# Side-chain swaps in a minibinder for a NifU N-terminal domain protein

The target is a NifU N-terminal domain-containing protein from Actinomycetota.

Target sequence: MDKLSIRIEETPNPNAHRYVLNRQVQEEAKGRFFAADDQPDEPLVLALVQVDGVTNVLLLPNSVTVNKDNERDWKAVDDATLAVIEDHFT

Starting binder: DEEEALALLKKFAKEKGVSKEIALDMFRKIVRRAKERGDASDYKNIAQSVMNLIVEIREARKEEEKQ

A model of the two together, with the target as the first chain:
């Protein structure tokens, strides 16, 4: 089995990073959008929206786009987001 | 002006081939979150955030078409 690979890509929005995976995170081709107060049932999405400073998450089949509070630093958000994703796939 | 922002988002989603329902859902969720934080006054920035997300959805479709 290939090792989990996560590539962090910057977007035109400085408060949004895209995490491109070599794993399928959802089956639907169209995007699914979750804010922290949506109370999602799926374990991965629930963990992502609960990361400190995360305001919303967009899921695509092989990527997650995470938006953060304007004041939050990406280092902390990236570290937590990567940990959540890695934990989900191990 | 929330209604003007919604009208622009519907037009933008149609132009990009993305569901208007998805665009409206994203906008409403971001507005709801902003209201809960006391920041609900900037519908222009919210609309721009939704437009960026619409572009992300379209780009993912283009990657699938190449495969």
């Amino acid at each position: 089995m290939d090792k989990l690979s996560i590539r962090i890509e910057e977007t035109p929005n400085p408060n949004a990073h895209r995490y491109v995976l070599n794993r399928q995170v959802q089956e639907e081709a169209k995007g699914r959008f979750f804010a922290a107060d949506d109370q999602p049932d799926e374990p991965l999405v629930l963990a992502l929206v609960q990361v400190d400073g995360v305001t919303n998450v967009l899921l695509l089949p092989n990527s997650v786009t995470v938006n953060k509070d304007n004041e939050r630093d990406w280092k902390a958000v990236d570290d937590a987001t990567l940990a959540v994703i890695e934990d989900h796939f191990t | 002006d929330e209604e003007e922002a919604l009208a622009l988002l519907k037009k933008f989603a149609k132009e990009k081939g993305v569901s208007k329902e998805i665009a409206l859902d994203m906008f409403r969720k971001i507005v709801r979150r902003a209201k809960e934080r006391g920041d609900a006054s900037d519908y222009k920035n919210i609309a721009q955030s939704v437009m960026n997300l619409i572009v992300e959805i379209r780009e993912a479709r283009k990657e699938e078409e190449k495969q």

All structures and binding outcomes here come from computation, and none has been measured.

## Variant 1: S49A

Would S49A be expected to mature affinity?

Result: No, predicted affinity erodes.

The swap removes a hydroxyl from the binder's third helix. Neither the starting design nor this variant can be placed reliably on the target, so contacts cannot explain the decline.

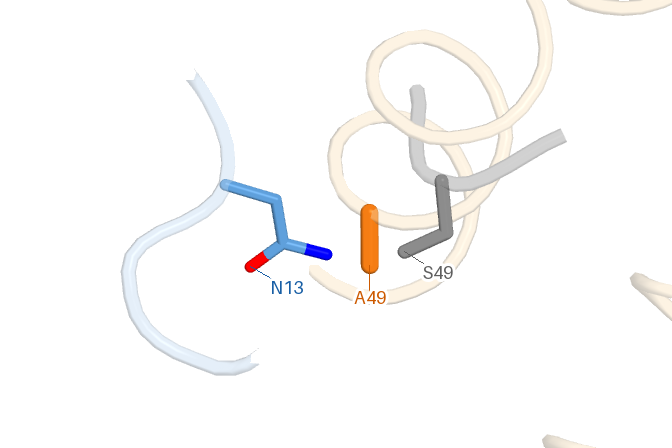
S49A near target N13, with the old side chain in gray, the new one in orange and the target in blue. Here and below, any dashes link polar atoms that lie close in one sampled model; a bond that most other predictions lack is treated as absent in the text.

## Variant 2: E36I

How does E36I affect binding?

Result: Predicted binding is impaired.

An acid on binder helix 2 becomes a branched hydrophobic residue. There is still no dependable binding geometry from which to read a cause.

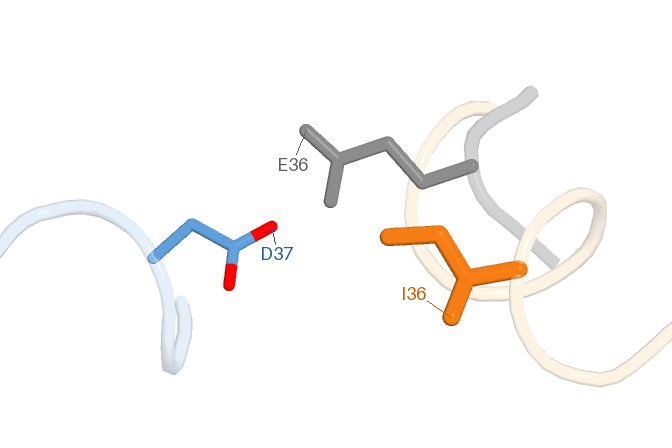
E36I beside target D37.

## Variant 3: D25Q, I30A and S49I

True or false: the D25Q, I30A and S49I variant binds less tightly than the running best?

Result: True, it is predicted to bind less tightly.

Binder helix 2 loses a charge and some hydrophobic bulk, while helix 3 gains an isoleucine. The binder's placement remains uncertain, and no single swap can be blamed.

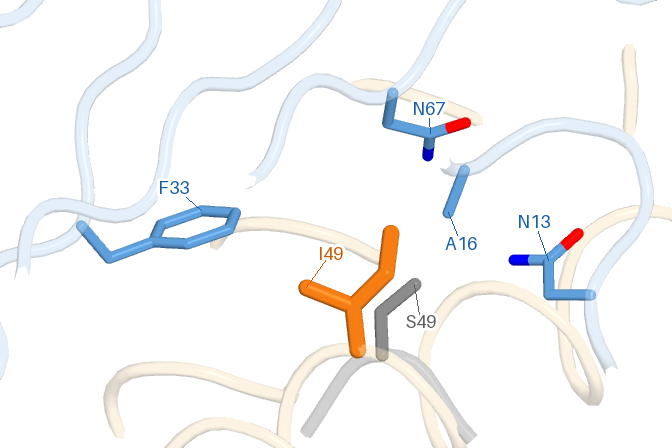
S49I near target N13, A16, F33 and N67, with the old binder laid onto the new pose.

## Variant 4: I30V, E36L and E56K

Would I30V, E36L and E56K together count as affinity maturation?

Result: No, computed affinity falls.

Binder helix 2 has an isoleucine shortened and an acid replaced by leucine, and a charge reverses on helix 3. No trustworthy interface emerges to explain the result. The starting design remains the running best.

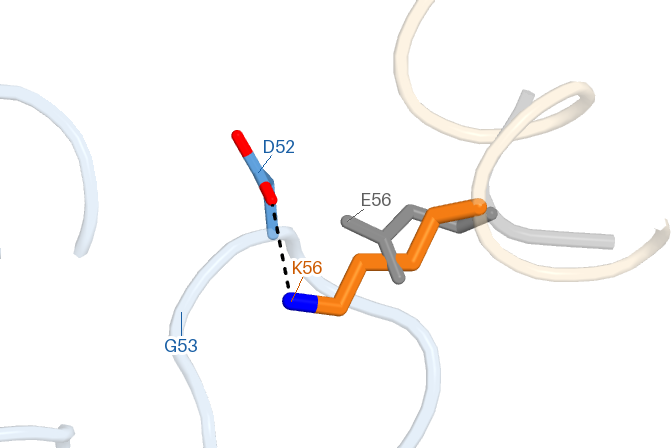
E56K near target D52 and G53, with the old binder superimposed on the new pose.

## Variant 5: N52D

What is the binding outcome of N52D?

Result: Predicted binding improves.

Aspartate is close to asparagine in shape but adds a negative charge to helix 3. The binder now takes up a credible position, with its D52 just grazing target N13. So light a touch does not explain the gain. N52D carries forward.

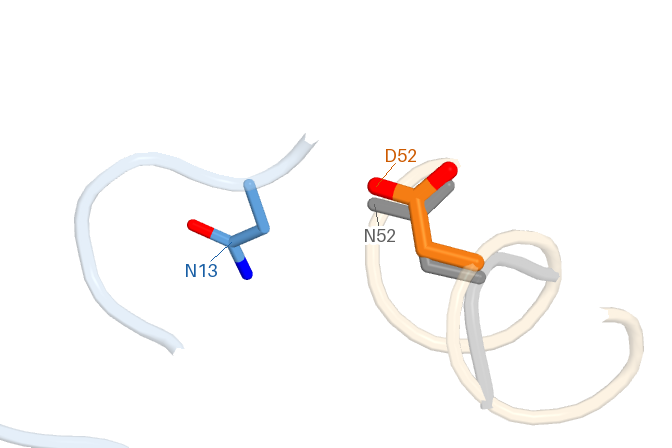
N52D next to target N13.

## Variant 6: E56Q

True or false: E56Q loosens binding relative to the running best?

Result: False; modelled binding is tighter.

On helix 3, binder E56 only brushes target T11, R18, L58, L60 and T65. Glutamine rests against target R18 and hydrogen-bonds to target T65, both on strands. A neutral amide plausibly suits this partly hydrophobic patch because it is easier to pull out of water than a charged group.

Elsewhere, binder K29 settles against target A35, binder D52 meets target P12, and binder S49 hydrogen-bonds to target N13. E56Q joins the running best.

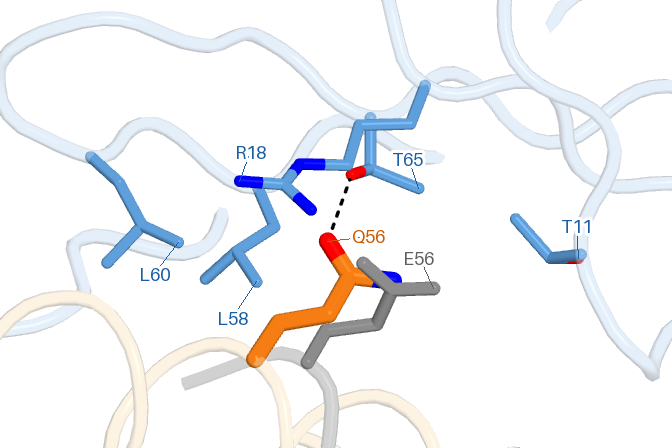
E56Q among target T11, R18, L58, L60 and T65.

## Variant 7: R33V, S49A and E63A

Do R33V, S49A and E63A mature affinity?

Result: Yes, predicted affinity rises.

Binder R33, on helix 2, lies against target T55 and forms a salt bridge with target D69. Valine keeps the packing and gives up the bridge. On helix 3, S49A removes the hydrogen bond to target N13, while position 63 has no lasting contact either way.

Binder R37 gains a hydrogen bond to the backbone of target V54, and binder E36 meets target D37. However, binder D39 now sits near the like-charged target D69, and binder D52 and I57 lose their packing on target P12 and L60, respectively.

All three swaps carry forward. S49A alone hurts the starting design, so it may be a passenger here or depend on its surroundings.

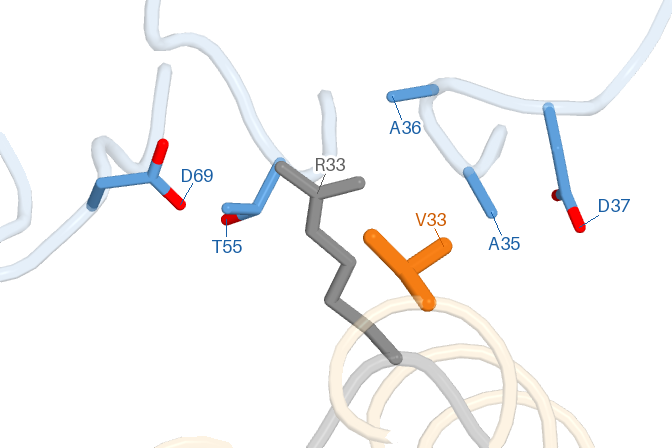
R33V with target A35, A36, D37, T55 and D69.

## Variant 8: L53I

How does binding respond to L53I?

Result: It is impaired in the prediction.

Binder L53, on helix 3, presses against the hydrophobic target residues F33 and L58, and isoleucine reaches both too. Binder V33 and Q56 gain some packing, but binder K29 loses its salt bridge to target D38. Branching closer to the backbone may shift how the helices sit, although the local contacts show no clear cause. Leucine stays.

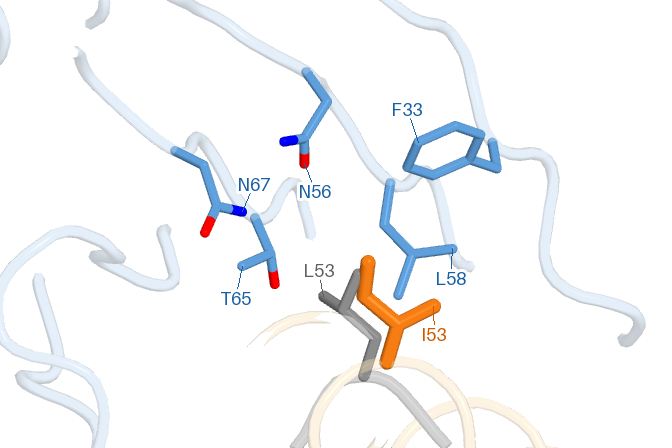
L53I among target F33, N56, L58, T65 and N67.

## Variant 9: L53M, Q56R and A60V

True or false: with L53M, Q56R and A60V, the binder holds less tightly than the running best?

Result: True, predicted binding is far weaker.

All three helix 3 positions face the target's strands. Binder L53 sits on target F33 and L58, binder Q56 hydrogen-bonds to target T65, and binder A60 fits against target L60. After the swaps, the binder has no reliable placement. Longer or bulkier side chains may crowd this face, but their effects cannot be separated, and none is kept.

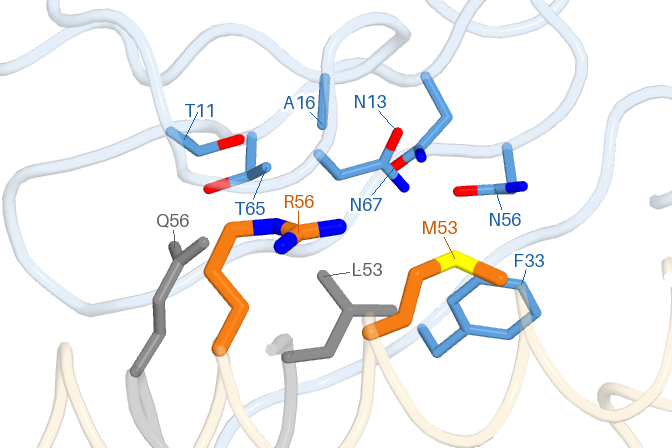
L53M and Q56R with nearby target residues, including T11, F33 and T65.

## Variant 10: M26Y

Is M26Y an affinity-maturing swap?

Result: No, computed affinity drops sharply.

Binder M26 reaches from helix 2 to target F33. With tyrosine there, the model no longer finds a convincing complex. Flexible methionine can mould itself to an aromatic ring, whereas a rigid, hydroxyl-tipped ring may not fit the same space. Methionine stays.

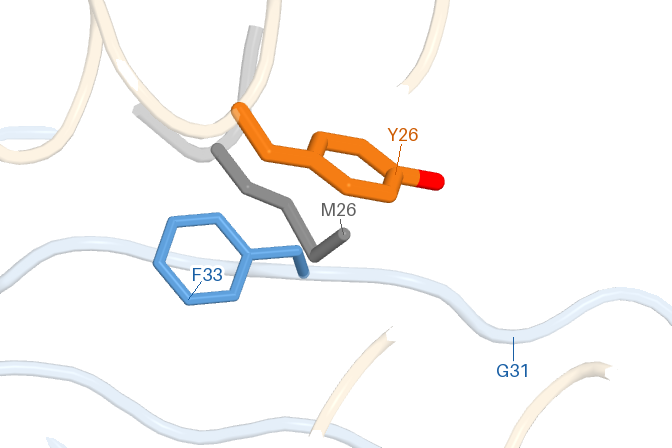
M26Y beside target G31 and F33.

## Variant 11: M26R, E36Y and L53V

What do M26R, E36Y and L53V do to binding?

Result: Predicted binding is severely impaired.

Binder M26 and L53 both cover target F33, while binder E36 lies against target D37. The variant loses any well-defined placement. A likely reading is that putting a charge beside the target's phenylalanine and shortening the leucine outweigh any relief of acid-to-acid repulsion. The running best is unchanged.

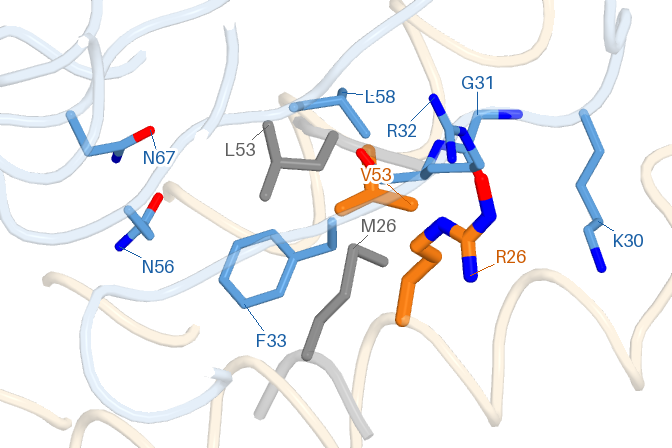
L53V and M26R with nearby target residues, including R32, F33 and L58.

## Variant 12: E36R, A47L, R61K and E64A

True or false: E36R, A47L, R61K and E64A weaken binding relative to the running best?

Result: False; predicted binding is roughly equal.

E36R removes a like-charge pairing with target D37, but the arginine only skims that residue and forms no salt bridge. On helix 3, E64A gives up packing against target A29, which binder position 61 hardly reaches before or after. Binder position 47 stays out of contact.

Binder D52 regains packing on target P12, while binder V33 loses it on target T55. Gains and losses may cancel, and the swaps are not kept.

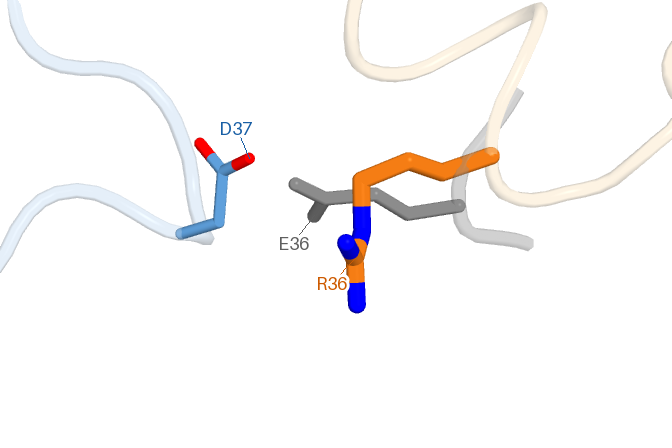
E36R beside target D37.

## Variant 13: I22V, R37Q and D52L

Would I22V, R37Q and D52L be considered affinity-maturing?

Result: No, modelled affinity erodes badly.

Binder R37, on helix 2, both hydrogen-bonds to the backbone of target V54 and forms a salt bridge with target D69. By comparison, binder D52 only brushes target P12 and N13, and binder I22 makes no stable contact.

The variant cannot be placed with confidence. Shorter, uncharged glutamine is a natural suspect, but D52L also removes the aspartate that first gave the binder a credible position. All three swaps are dropped.

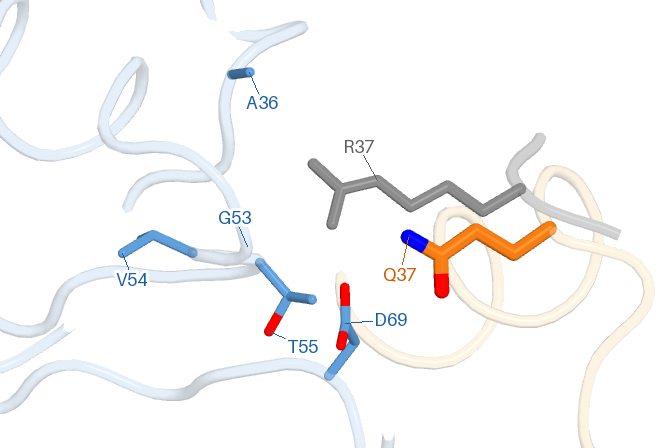
R37Q with target A36, G53, V54, T55 and D69.

## Variant 14: A34I, D39K and N45Q

How does binding fare with A34I, D39K and N45Q?

Result: Computed binding improves.

Binder D39 sits in a loop near another acid, target D69. Lysine turns that mismatch into salt bridges with target D69 and E71. On helix 3, N45Q lengthens a side chain that had no steady partner, and it now hydrogen-bonds to N70 in the same target loop. Binder position 34, on helix 2, remains out of contact.

Binder V33 also gains packing on target A36, while binder K29 lets go of target A35 and D38, and binder E64 eases off target A29. The new loop contacts probably outweigh these losses, though no swap is tested alone. All three carry forward.

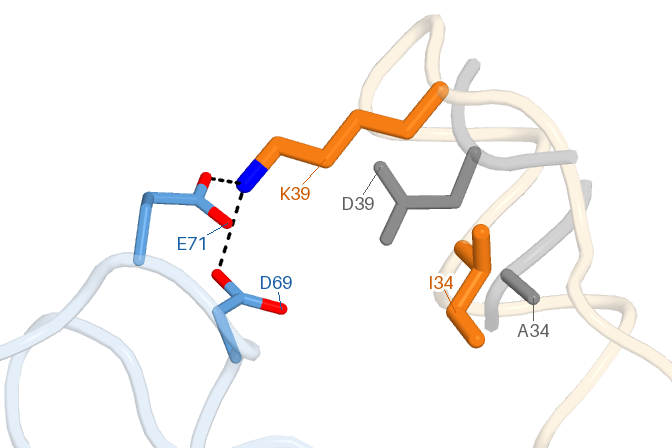
D39K and A34I, shown with target D69 and E71.

## Variant 15: E36K, Q48G, V55R and E64A

True or false: the E36K, Q48G, V55R and E64A variant binds less tightly than the running best?

Result: False; it is expected to bind more tightly.

On helix 2, E36K keeps the packing against target D37 and replaces repulsion with a salt bridge. On helix 3, binder positions 48 and 55 have no steady partner before or after, and position 64 still only grazes target A29. Binder I57 gains packing on target G31.

The bridge is a plausible contributor. Arginine at position 36 makes none in variant 12, which suggests that geometry matters along with charge, though the accompanying swaps differ. All four swaps enter the running best.

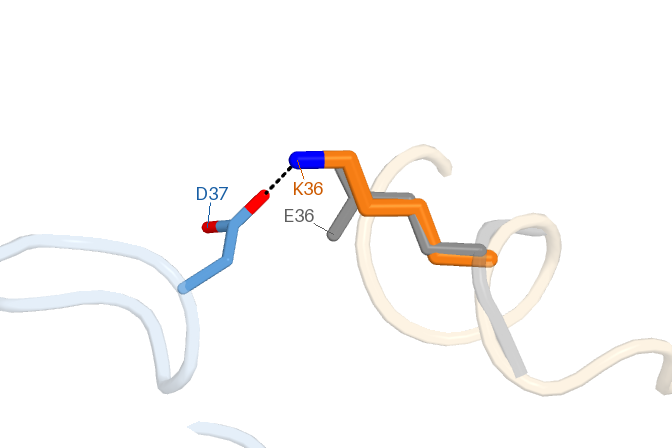
E36K beside target D37.

## Variant 16: K36A, R37H and L53M

Does affinity mature with K36A, R37H and L53M?

Result: No, predicted affinity declines.

K36A loses the packing and salt bridge with target D37. Binder H37 still touches and hydrogen-bonds to target D69, but lacks arginine's salt bridge and its bond to the backbone of target V54. Binder M53 retains target F33 and L58 but loses target T65.

Although binder Q56 gains packing on target L58, three more links disappear: binder R32 to target D38, binder K39 to target D69, and binder Q45 to target N70. A weaker grip on the target's acidic loops is a reasonable explanation. None of the swaps is kept.

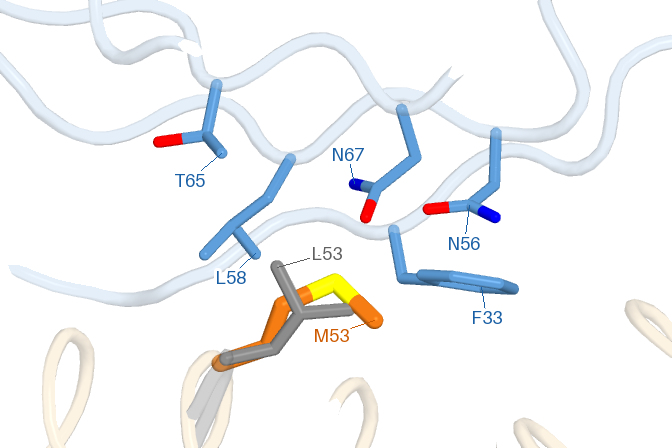
L53M among target F33, N56, L58, T65 and N67.

## Variant 17: K20E

What is the effect of K20E on binding?

Result: Predicted binding is essentially unchanged.

Neither lysine nor glutamate at this helix 2 position holds a contact with the target, which probably explains why reversing the charge matters so little. The running best keeps K20.

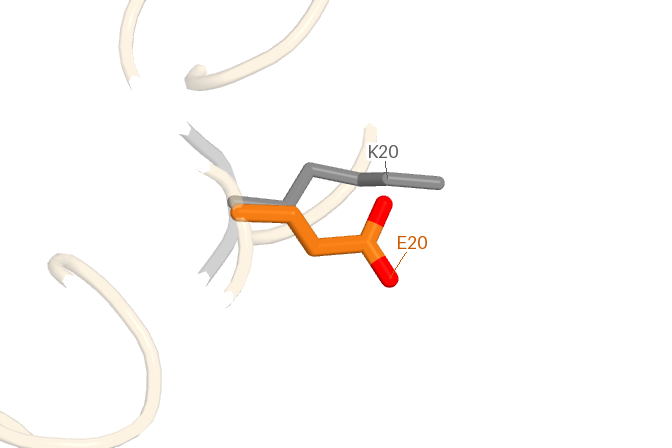
K20E, with no target residue close enough to be drawn.

## What the predictions favor

The overall best is variant 15, with a confidently modelled interface and far better predicted binding than the start. It carries R33V, A34I, E36K, D39K, N45Q, Q48G, S49A, N52D, V55R, E56Q, E63A and E64A.

Final binder: DEEEALALLKKFAKEKGVSKEIALDMFRKIVRVIKKRGKASDYKQIAGAVMDLIRQIREARKAAEKQ

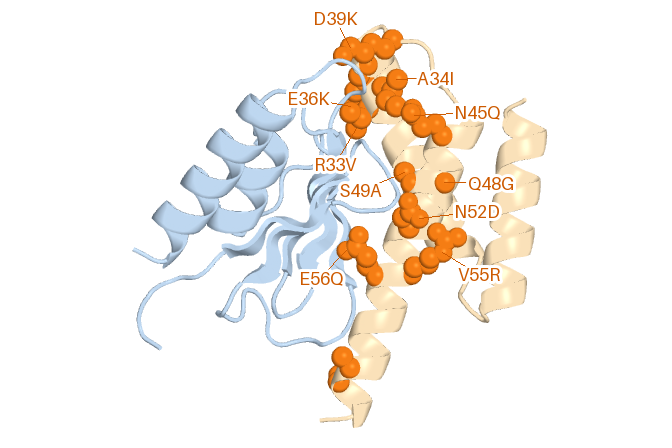
The whole final complex, with the target in pale blue, the binder in pale orange and side chains that differ from the start as orange spheres.

The predictions favor closely fitted hydrophobic side chains over the target's strands. Binder M26, I30 and L53, joined by the long side chain of K29, gather around target F33. Binder I57 covers target G31 and L58, the small binder A60 meets target L60, and binder V33 rests on target A36, D37 and T55.

Opposite the target's acidic loops, they favor positive side chains placed to form salt bridges. Binder R32 pairs with target D37 and D38, and binder K36 with target D37. Binder R37 and K39 share target D69, with the arginine also holding the backbone of target V54 and the lysine reaching target E71.

Hydrogen bonds complete the interface: binder Q56 to target T65, binder Q45 to target N70, and binder D52 to the backbone of target N13. Aspartate at 52 and glutamine at 56 have the cleanest support, since each improves predicted binding as a single swap.

The clearest things to avoid in the binder are tyrosine at 26 and isoleucine at 53, each unfavorable on its own. Combined swaps also argue, less directly, against a charge at 26, acids at 36 and 39, replacing R37 or L53, and extra bulk at 56 and 60.